These notes follow a nanobody, a small single-domain antibody fragment, as its sequence was changed against cytidylate kinase from candidate division WS6 bacterium 34_10. The enzyme transfers phosphate to cytidine monophosphate. Neither the structures nor the binding outcomes were measured; both were predicted by computing models of binder and target together.

Target sequence: MERKERDSSKGYLFVVGGPGGSGCSVISRMLAKRFNLRLIYAGKLFRDAVRKRGYEDFEDFYTSSNKESLLDLDREVDRRLIQESNGQDLLFDSKAFAGIAHIKDIPCTVRIWLTASLNVRALRHLGKQEVEGKGFFERFRMYMRERKNLKKRWKLDKERYFKLYGVDYTKPELYNDIVIDSSNMNEEETFNLILKKLENGQYLKK
Starting binder sequence: DVQLQASGGGSVQAGGSLRLSCVASQNILSFVHMGWYRQVPGSQRERVALITAVQGFYAGSVEGRFTISRDNAKNSIYLQMNNLKPEDSAVYYCRAYGSRSYWGQGTQVTVSS

Predicted complex (target, then binder):
Amino acid sequence: MERKERDSSKGYLFVVGGPGGSGCSVISRMLAKRFNLRLIYAGKLFRDAVRKRGYEDFEDFYTSSNKESLLDLDREVDRRLIQESNGQDLLFDSKAFAGIAHIKDIPCTVRIWLTASLNVRALRHLGKQEVEGKGFFERFRMYMRERKNLKKRWKLDKERYFKLYGVDYTKPELYNDIVIDSSNMNEEETFNLILKKLENGQYLKK
Amino acid sequence: DVQLQASGGGSVQAGGSLRLSCVASQNILSFVHMGWYRQVPGSQRERVALITAVQGFYAGSVEGRFTISRDNAKNSIYLQMNNLKPEDSAVYYCRAYGSRSYWGQGTQVTVSS
């Protein structure tokens, strides 16, 4: 065995991650509902920790603090997730936890990485309602801004976790059992493919 | 094809020390991580240590007693094992994480009480 197996008395621990706009939130909710898992969003833990420190949001914290404070925040959220991983029937929606689990040898039922092309991620992240009623040129400008923001955020995320642990997110297959590019699939198609891979890989053995 | 050669095993009394070595056939900087695993007959391999570009990580049962390190000039990683206990007796394997996972041949460690 190349990794530690999860204690069967604790039920499942699913990990879902990917760069922003990859559909992780939707897929996480669908999987958590299908398998009756308690869904923990690492992003929410992060935002709550930022607000607890007196900052309005992540951007306020990021522009107003130093890099060491940001790493301390990352460490706090990571410790919380590690502690939660001992619980019953869980799904973690987290960009980082697959790498943390690899580094700390934390057993998971399955680790799933979702990705899509930057263009697709930008369209999904921008949302249909935000662009409703706007002209073509304005929609294009909003899209290009979103594309630039997602690229920048992903670069920062990769750099932070490399600095903390030496985790290389350019190679998600190193840390994940299932890696899916959803660029040409909607959420239902992506979900159904995940279910097929879960059964074929026998990750849900009783 | 990457080859990993583990060595340095042997017999030692409880409380003693051993240092394992793993020499790679190529530049170890090309690997994302490297590590040490151990296996007792009839059991699955378990990880005892991992080294990344920035630090080492350890299983709880060996933390404080074992130290993983690397020497890039010699394309080697090491496991310094101090205060050895009978339950540390196992075959020890090194592993490299790159485009594929690579395993070395084992080296036996036997700790007598």
């Amino acid at each position: 065995m190349e990794r530690k197996e999860r204690d069967s008395s604790k039920g499942y621990l699913f990990v879902v991650g990917g760069p922003g706009g990859s559909g992780c939130s939707v897929i996480s909710r669908m999987l958590a509902k299908r398998f009756n898992l308690r869904l923990i969003y690492a992003g929410k833990l992060f935002r709550d920790a930022v607000r607890k420190r007196g900052y309005e949001d992540f951007e306020d914290f990021y522009t107003s603090s130093n890099k060491e404070s940001l790493l301390d925040l990352d460490r706090e959220v990571d410790r919380r997730l590690i502690q939660e991983s001992n619980g019953q029937d869980l799904l973690f929606d987290s960009k980082a936890f697959a790498g943390i689990a690899h580094i700390k040898d934390i057993p998971c039922t399955v680790r799933i990485w979702l990705t899509a092309s930057l263009n697709v991620r930008a369209l999904r992240h921008l949302g249909k309602q935000e662009v409703e009623g706007k002209g073509f040129f304005e929609r294009f400008r909003m899209y290009m801004r979103e594309r630039k923001n997602l690229k920048k955020r992903w670069k920062l995320d990769k750099e932070r976790y490399f600095k903390l642990y030496g985790v290389d997110y350019t190679k998600p297959e190193l840390y994940n059992d299932i890696v899916i590019d959803s660029s040409n699939m909607n959420e239902e198609e992506t979900f159904n493919l995940i279910l097929k891979k879960l059964e074929n890989g026998q990750y849900l053995k009783k | 094809d990457v080859q990993l050669q583990a060595s340095g095993g042997g017999s030692v009394q409880a409380g003693g020390s051993l240092r394992l070595s793993c020499v790679a056939s190529q530049n170890i900087l090309s690997f994302v991580h490297m590590g040490w695993y151990r296996q007792v007959p009839g059991s699955q391999r378990e990880r005892v240590a991992l080294i990344t570009a920035v630090q080492g990580f350890y299983a709880g049962s060996v933390e404080g007693r074992f130290t993983i390190s690397r020497d890039n000039a010699k394309n080697s990683i090491y496991l310094q094992m101090n205060n050895l206990k009978p339950e540390d007796s196992a075959v020890y394997y090194c592993r490299a994480y790159g485009s594929r996972s690579y395993w070395g041949q084992g080296t036996q460690v036997t700790v007598s009480s």

Numbering runs sequentially along each chain, so the binder's numbers do not follow an antibody scheme.

In the starting model, the binder used all three of its variable loops (CDRs) and part of its framework. In CDR1, V32 lay against the target's K171 and L174, while H33 hydrogen-bonded to Y175. Framework residue R47 reached the backbone of H102 and I103 and rested on D105. CDR2 covered the target's 162–166 stretch: T52 and Q55 hydrogen-bonded to the backbone of Y165 and L164, A53 met F162, and V54 met Y165 and G166. L50 and F57 both sat against I103, with F57 also touching Y165. In CDR3, R95 paired with E2 near the target's start, and Y97 contacted H102 and L174.

Each candidate below was built on the running best, which changed only when a candidate was predicted to bind better.

## Candidate 1: position 95

The first mutation was R to K at position 95, in CDR3. The binder's R95 formed a salt bridge with the target's E2 and lay against it.

The likely effect of R to K at position 95 was that binding got stronger, by a plain margin in the prediction, and K95 entered the running best. The modelled salt bridge to E2 remained, although the broader contact was gone. Lysine keeps the positive charge that suits an acidic partner, but the contacts do not explain why it should beat arginine.

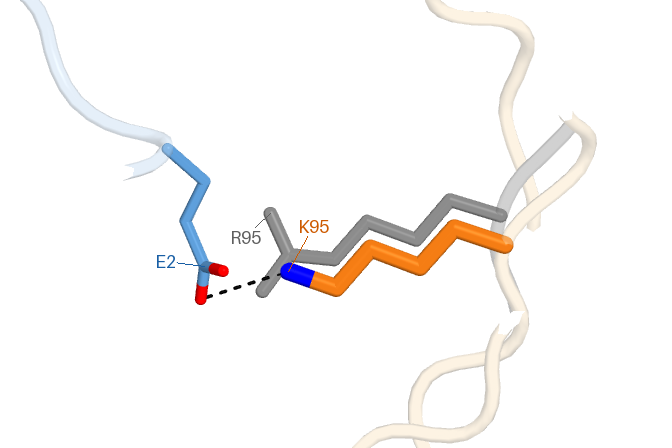
R to K at position 95, with the old side chain in gray, the new one in orange and the target's E2 in blue. In every panel, a dashed line is a polar contact in that particular model; the text goes by what most predictions agree on, which may be fewer bonds.

## Candidate 2: positions 52 and 54

Two CDR2 mutations came together: T to I at position 52 and V to T at position 54. T52 hydrogen-bonded through its side chain to the backbone of Y165 and touched Y165 and G166. V54 made nonpolar contact with the same two target residues.

What this pair produced, where the target was concerned, was much weaker predicted binding, so T52 and V54 stayed. The model found no reliable placement, leaving no new contacts to read. Isoleucine cannot replace threonine's side-chain hydrogen bond, which may have contributed, but the pair was not separated.

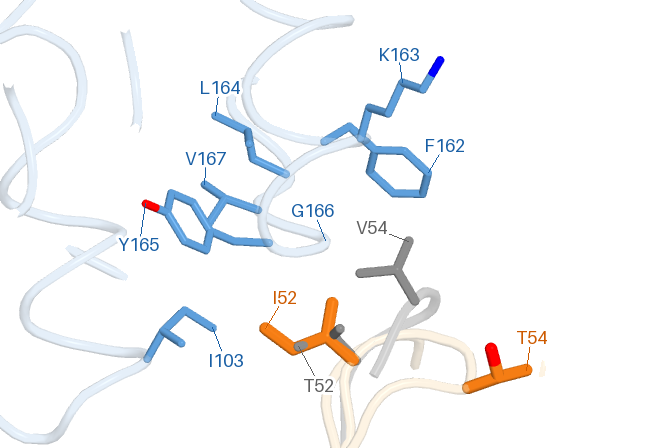
T to I at position 52 and V to T at position 54, laid onto the earlier design's pose, with target residues I103, F162, K163, L164, Y165, G166 and V167.

## Candidate 3: position 32

Next came V to T at position 32, in CDR1. V32 rested against K171 and L174 on a target helix.

The binder bearing T32 was predicted to engage the target more tightly than the running best did, a plain gain, and it became the new running best. T32 still met L174 but lost its contact with K171. Nearby, the binder's H33 moved its hydrogen bond from Y175 to H102. Threonine is close to valine in size, so it probably fit the same space; the contacts do not show clearly where the gain came from.

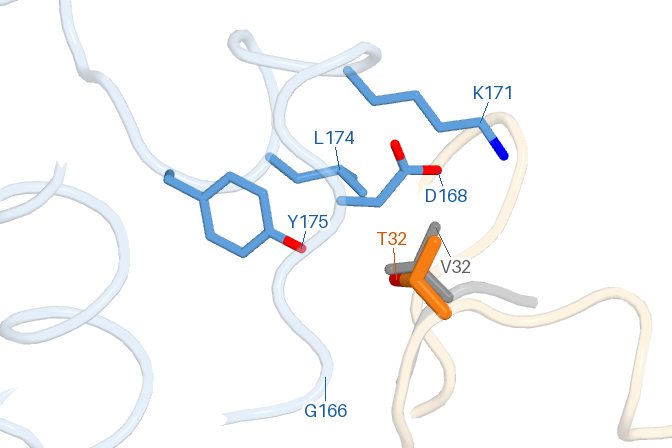
V to T at position 32, with target residues G166, D168, K171, L174 and Y175.

## Candidate 4: positions 54 and 57

This candidate paired V to P at position 54 with F to I at position 57, both in CDR2. V54 covered Y165 and G166, while F57 set its aromatic ring against I103, K104 and Y165.

Following these mutations, the binder was predicted to bind the target far more weakly, and neither was kept. No dependable pose emerged. Isoleucine lacks phenylalanine's aromatic ring and proline stiffens the chain, so either change could have done the damage.

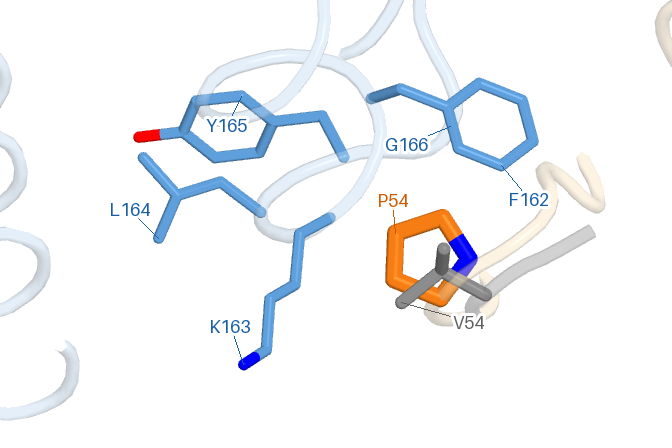
V to P at position 54, laid onto the earlier design's pose, with target residues F162, K163, L164, Y165 and G166.

## Candidate 5: positions 32 and 54

Here T to Y at position 32 was combined with V to G at position 54. T32 touched L174, and V54 again lay over Y165 and G166.

With this pair applied to the binder, binding was predicted to go down sharply, and the running best stood. Once more the model gave no trustworthy placement. Tyrosine is much bulkier than threonine, and glycine has no side chain with which to cover Y165 and G166. Either could be at fault.

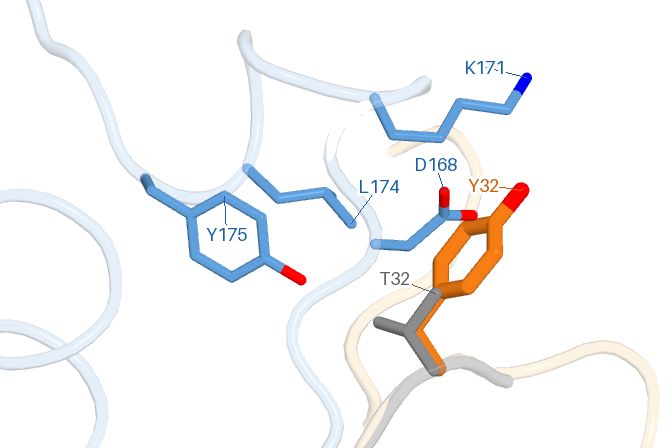
T to Y at position 32, with target residues D168, K171, L174 and Y175.

## Candidate 6: positions 50 and 57

Two more CDR2 mutations followed: L to G at position 50 and F to Y at position 57. L50 sat against I103, and F57 touched I103, K104 and Y165.

Carrying both, the binder was predicted to bind far worse than the running best, so L50 and F57 remained. The complex could not be placed with confidence. Glycine removes leucine's nonpolar side chain from beside I103, a plausible cost. Tyrosine keeps the ring but adds a polar group, and its share of the loss is unknown.

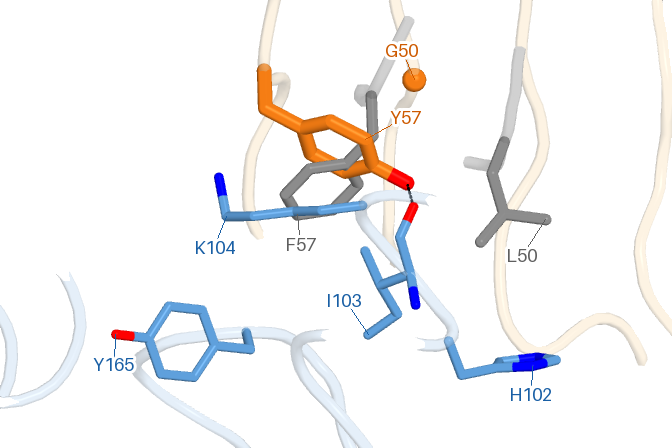
L to G at position 50 and F to Y at position 57, with target residues H102, I103, K104 and Y165.

## Candidate 7: position 32

A single mutation, T to E at position 32, returned to CDR1. T32 touched L174, with the basic K171 and the acidic D168 both nearby on the target.

The likely effect of T to E at position 32 was that binding got much weaker, according to the prediction, and T32 was retained. E32 did gain a modelled salt bridge with K171 and touched both K171 and L174, but it also sat close to D168. Repulsion between these two negative charges may have outweighed the new pairing.

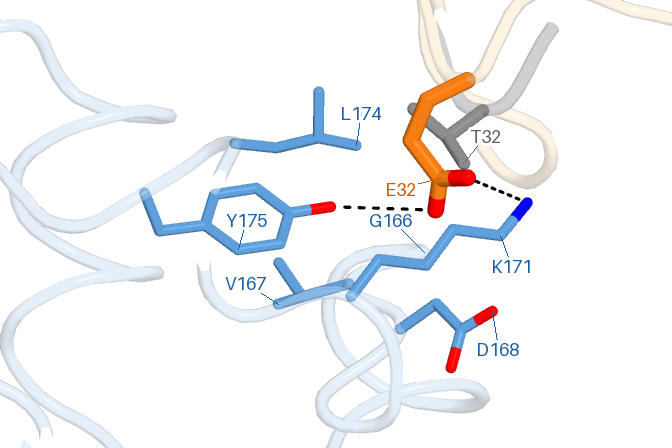
T to E at position 32, with target residues G166, V167, D168, K171, L174 and Y175.

## Candidate 8: positions 55 and 97

This candidate joined Q to G at position 55, in CDR2, with Y to E at position 97, in CDR3. Q55's side chain hydrogen-bonded to the backbone of L164, and Y97 lay against H102.

What the pair produced, where the target was concerned, was tighter predicted binding, a plain improvement, and both mutations were carried forward. G55 had no lasting contact, while E97 hydrogen-bonded to H102. Around them, T32 gained a hydrogen bond to K171, and H33 left H102 for I103 and Y175. T52 lost its contact with G166. An acidic side chain suits a histidine partner, so E97 may have helped, but the two mutations were never tested apart.

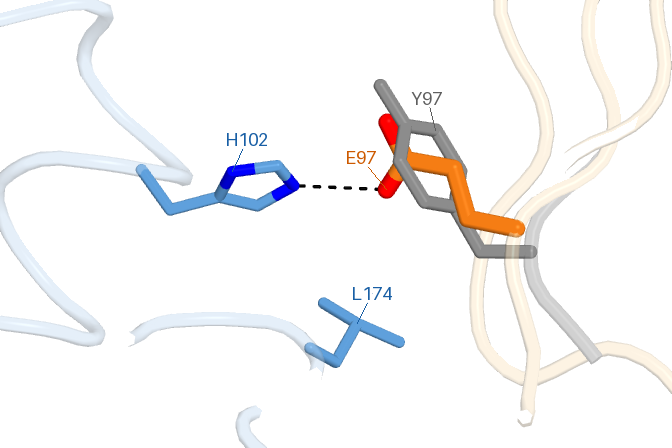
Y to E at position 97, with target residues H102 and L174.

## Candidate 9: position 95

The mutation was K to Q at position 95. In the running best, K95 was only at the edge of contact with E2.

The binder bearing Q95 was predicted to engage the target far less tightly than the running best did, and K95 was kept. Q95 had no stable target contact. H33 swung back to H102, giving up I103 and Y175, and T32 lost its hydrogen bond to K171. Glutamine is polar but uncharged, so the likely loss is the attraction between a positive side chain and E2, even at a loose distance.

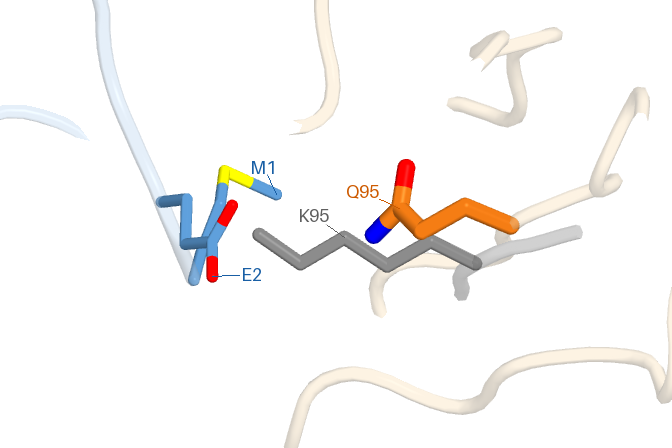
K to Q at position 95, with target residues M1 and E2.

## Candidate 10: position 95

The same position was then changed from K to R, restoring the starting residue in a different background. K95 still made only marginal contact with E2.

Following K to R at position 95, this binder was predicted to bind the target about as strongly as before, so the running best kept K95. R95 made a similarly slight contact with E2. Both side chains are positively charged, which probably matters more here than the difference in their shapes.

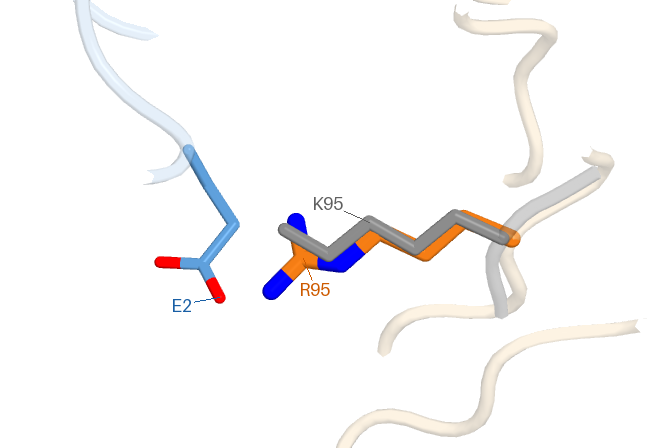
K to R at position 95, with the target's E2.

## Candidate 11: positions 97 and 98

Two CDR3 neighbors changed together: E to S at position 97 and G to L at position 98. E97 hydrogen-bonded to H102, while G98 came just within reach of L174.

With both applied to the binder, binding was predicted to go down by a large margin, and E97 and G98 stayed. No firm pose was available. Serine is shorter than glutamate and carries no charge to offer H102, while leucine adds bulk where there had been none. The pair does not reveal which mattered.

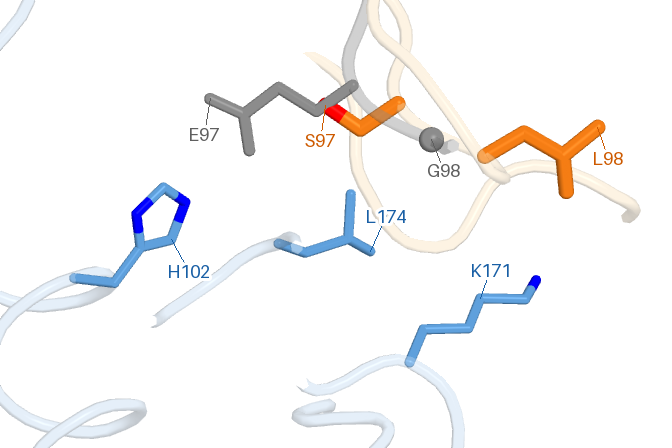
E to S at position 97 and G to L at position 98, with target residues H102, K171 and L174.

## Candidate 12: positions 32 and 52

This candidate combined T to V at position 32 with T to N at position 52. T32 hydrogen-bonded to K171 and touched L174; T52's side chain hydrogen-bonded to the backbone of Y165.

Carrying V32 and N52, the binder was predicted to bind better than the running best, by a plain margin, and both were adopted. N52 hydrogen-bonded to the backbone of both Y165 and G166 and also lay against G166. V32 met D168 and L174, without the bond to K171. H33 exchanged I103 for V167, and L50's contact with I103 loosened. The extra polar contact from N52 is a reasonable explanation, though the pair leaves its share unproven.

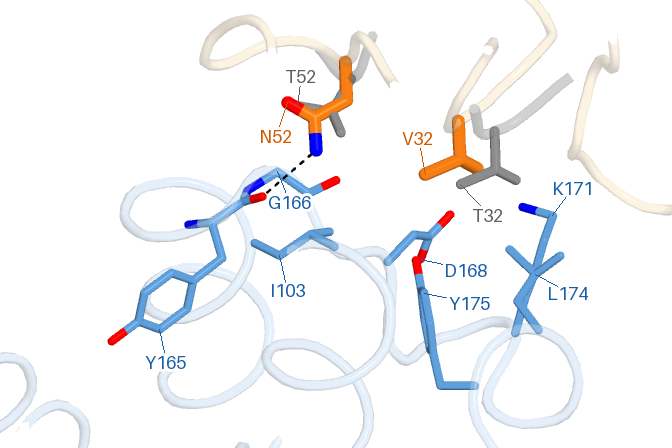
T to V at position 32 and T to N at position 52, with target residues I103, Y165, G166, D168, K171, L174 and Y175.

## Candidate 13: position 97

A single mutation, E to H at position 97, tested the CDR3 residue that hydrogen-bonded to H102.

The likely effect of E to H at position 97 was that binding got much weaker in the prediction, and E97 was retained. The model offered no reliable pose. Histidine cannot supply glutamate's negative charge, which probably suits H102 better than a second histidine does.

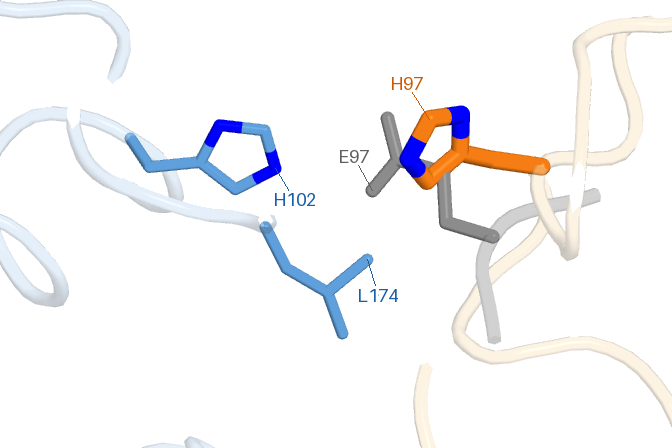
E to H at position 97, with target residues H102 and L174.

## Candidate 14: positions 50 and 98

L to F at position 50 was joined with G to L at position 98. L50 lightly met H102 and I103, and G98 was at the fringe of K171 and L174.

What these mutations produced, where the target was concerned, was much weaker predicted binding, so both were dropped. F50 actually made firmer contact with I103, and L98 stayed at the fringe of the same two residues. The contacts therefore do not explain the loss. Added bulk at either position is a possible cause.

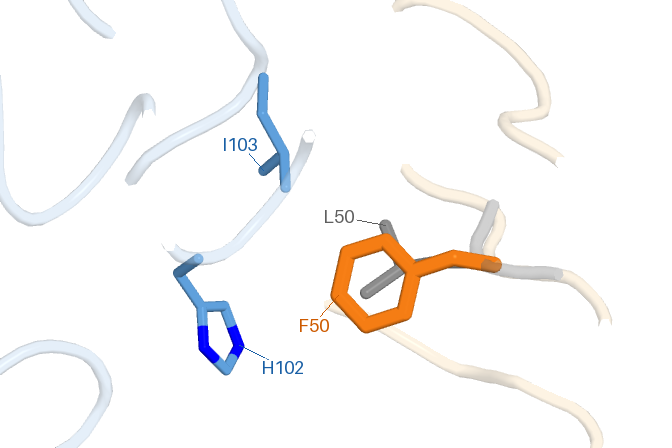
L to F at position 50, with target residues H102 and I103.

## Candidate 15: positions 50 and 99

Now L to A at position 50 came with S to M at position 99, in CDR3. L50 lay loosely by H102 and I103, and S99 skirted K171.

The binder bearing A50 and M99 was predicted to engage the target far less tightly than the running best did, and neither was carried on. A50 lost steady contact with the target, while M99 remained at the margin of K171. Alanine's smaller nonpolar surface may have cost binding, but M99 cannot be excluded.

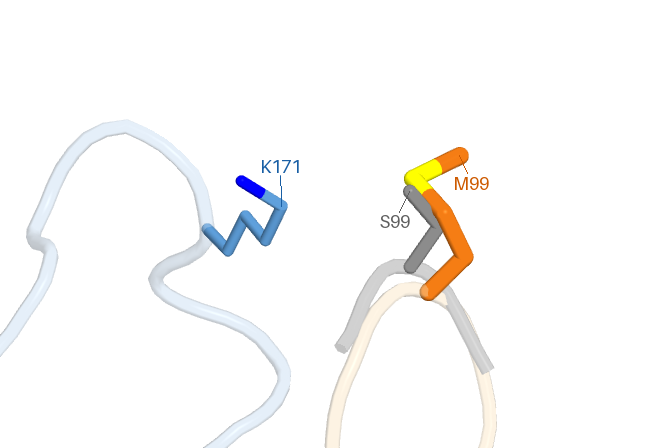
S to M at position 99, with the target's K171.

## Candidate 16: positions 50 and 52

L to A at position 50 returned, this time with N to T at position 52. L50 had its light contact with H102 and I103; N52 hydrogen-bonded to the backbone of Y165 and G166 and touched G166.

Following this pair, the binder was predicted to bind the target far more weakly, and L50 and N52 stayed. A50 again had no lasting contact. T52 kept the hydrogen bond to Y165's backbone but not the one to G166, while touching I103 and G166. The smaller residue at 50 and the lost hydrogen bond at 52 both fit the decline.

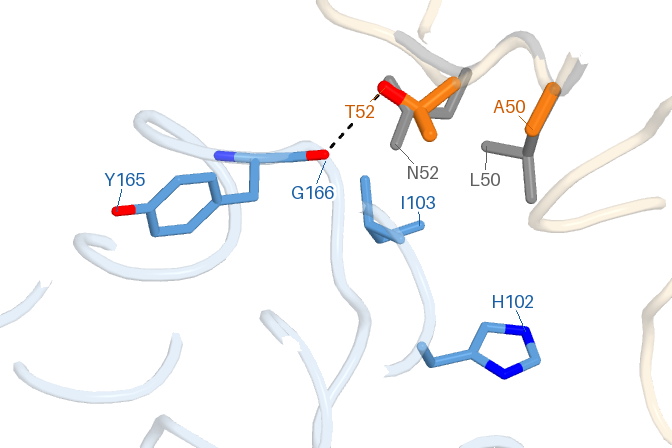
L to A at position 50 and N to T at position 52, with target residues H102, I103, Y165 and G166.

## Candidate 17: positions 50 and 99

The mutations were L to S at position 50 and S to D at position 99. L50 was near H102 and I103, and S99 was at the edge of K171.

With both applied to the binder, binding was predicted to go down greatly, so the running best was unchanged. S50 only grazed I103, D99 gained no firm hold on K171, and R47 lost its hydrogen bond to H102's backbone. Serine is smaller and more polar than leucine, a poor match for I103, though D99 may also have contributed.

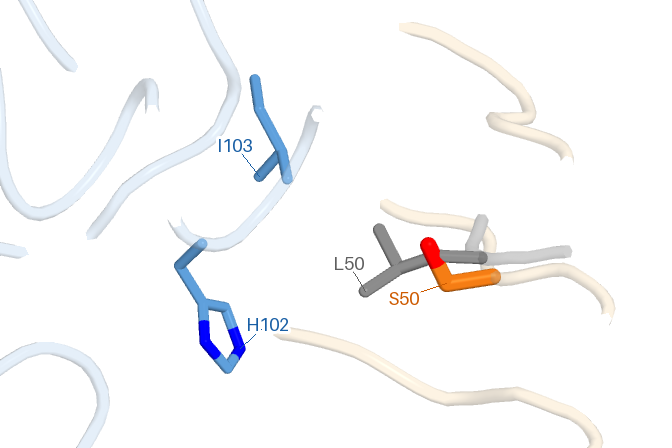
L to S at position 50, with target residues H102 and I103.

## The best design

The overall best was the binder from candidate 12, predicted to bind far better than the start. It differs from the start by K95, N52, G55 and E97; position 32 had returned to valine.

Final binder sequence: DVQLQASGGGSVQAGGSLRLSCVASQNILSFVHMGWYRQVPGSQRERVALINAVGGFYAGSVEGRFTISRDNAKNSIYLQMNNLKPEDSAVYYCKAEGSRSYWGQGTQVTVSS

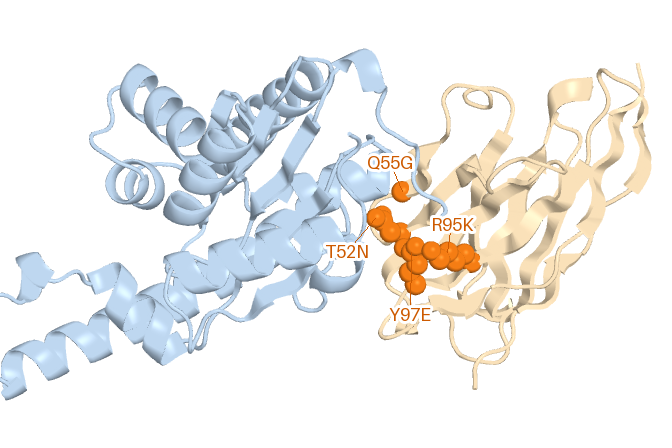
The whole final complex, with the target in pale blue, the binder in pale orange and the side chains that differ from the start as orange spheres.

## What this target wants from a binder

The clearest lessons come from mutations tested alone. At position 95, the predictions favor a positive charge near the target's E2: lysine and arginine were about equal in the later background, while neutral glutamine was far worse. At position 97, they favor glutamate facing H102; histidine failed alone, and serine failed alongside another change. At position 32, a small, uncharged side chain such as valine or threonine fits beside L174. Glutamate is best avoided there because D168 is close, and tyrosine also did badly, though in a pair.

CDR2 calls for more caution, since its mutations always came in pairs. Position 52 appears to want a polar side chain that can hydrogen-bond to the backbone of Y165, with asparagine also reaching G166. Valine at 54, against Y165 and G166, and phenylalanine at 57, against I103, are best left in place, as every pair that replaced either one was predicted to fare far worse. Leucine at 50 deserves the same respect: glycine, alanine, serine and phenylalanine all appeared in losing pairs, even though its own contact was light. Position 55 tolerated glycine in a winning pair, so its hydrogen bond to L164 seems dispensable. Changes at 98 and 99 appeared only in losing pairs, which is a reason for care rather than proof of harm.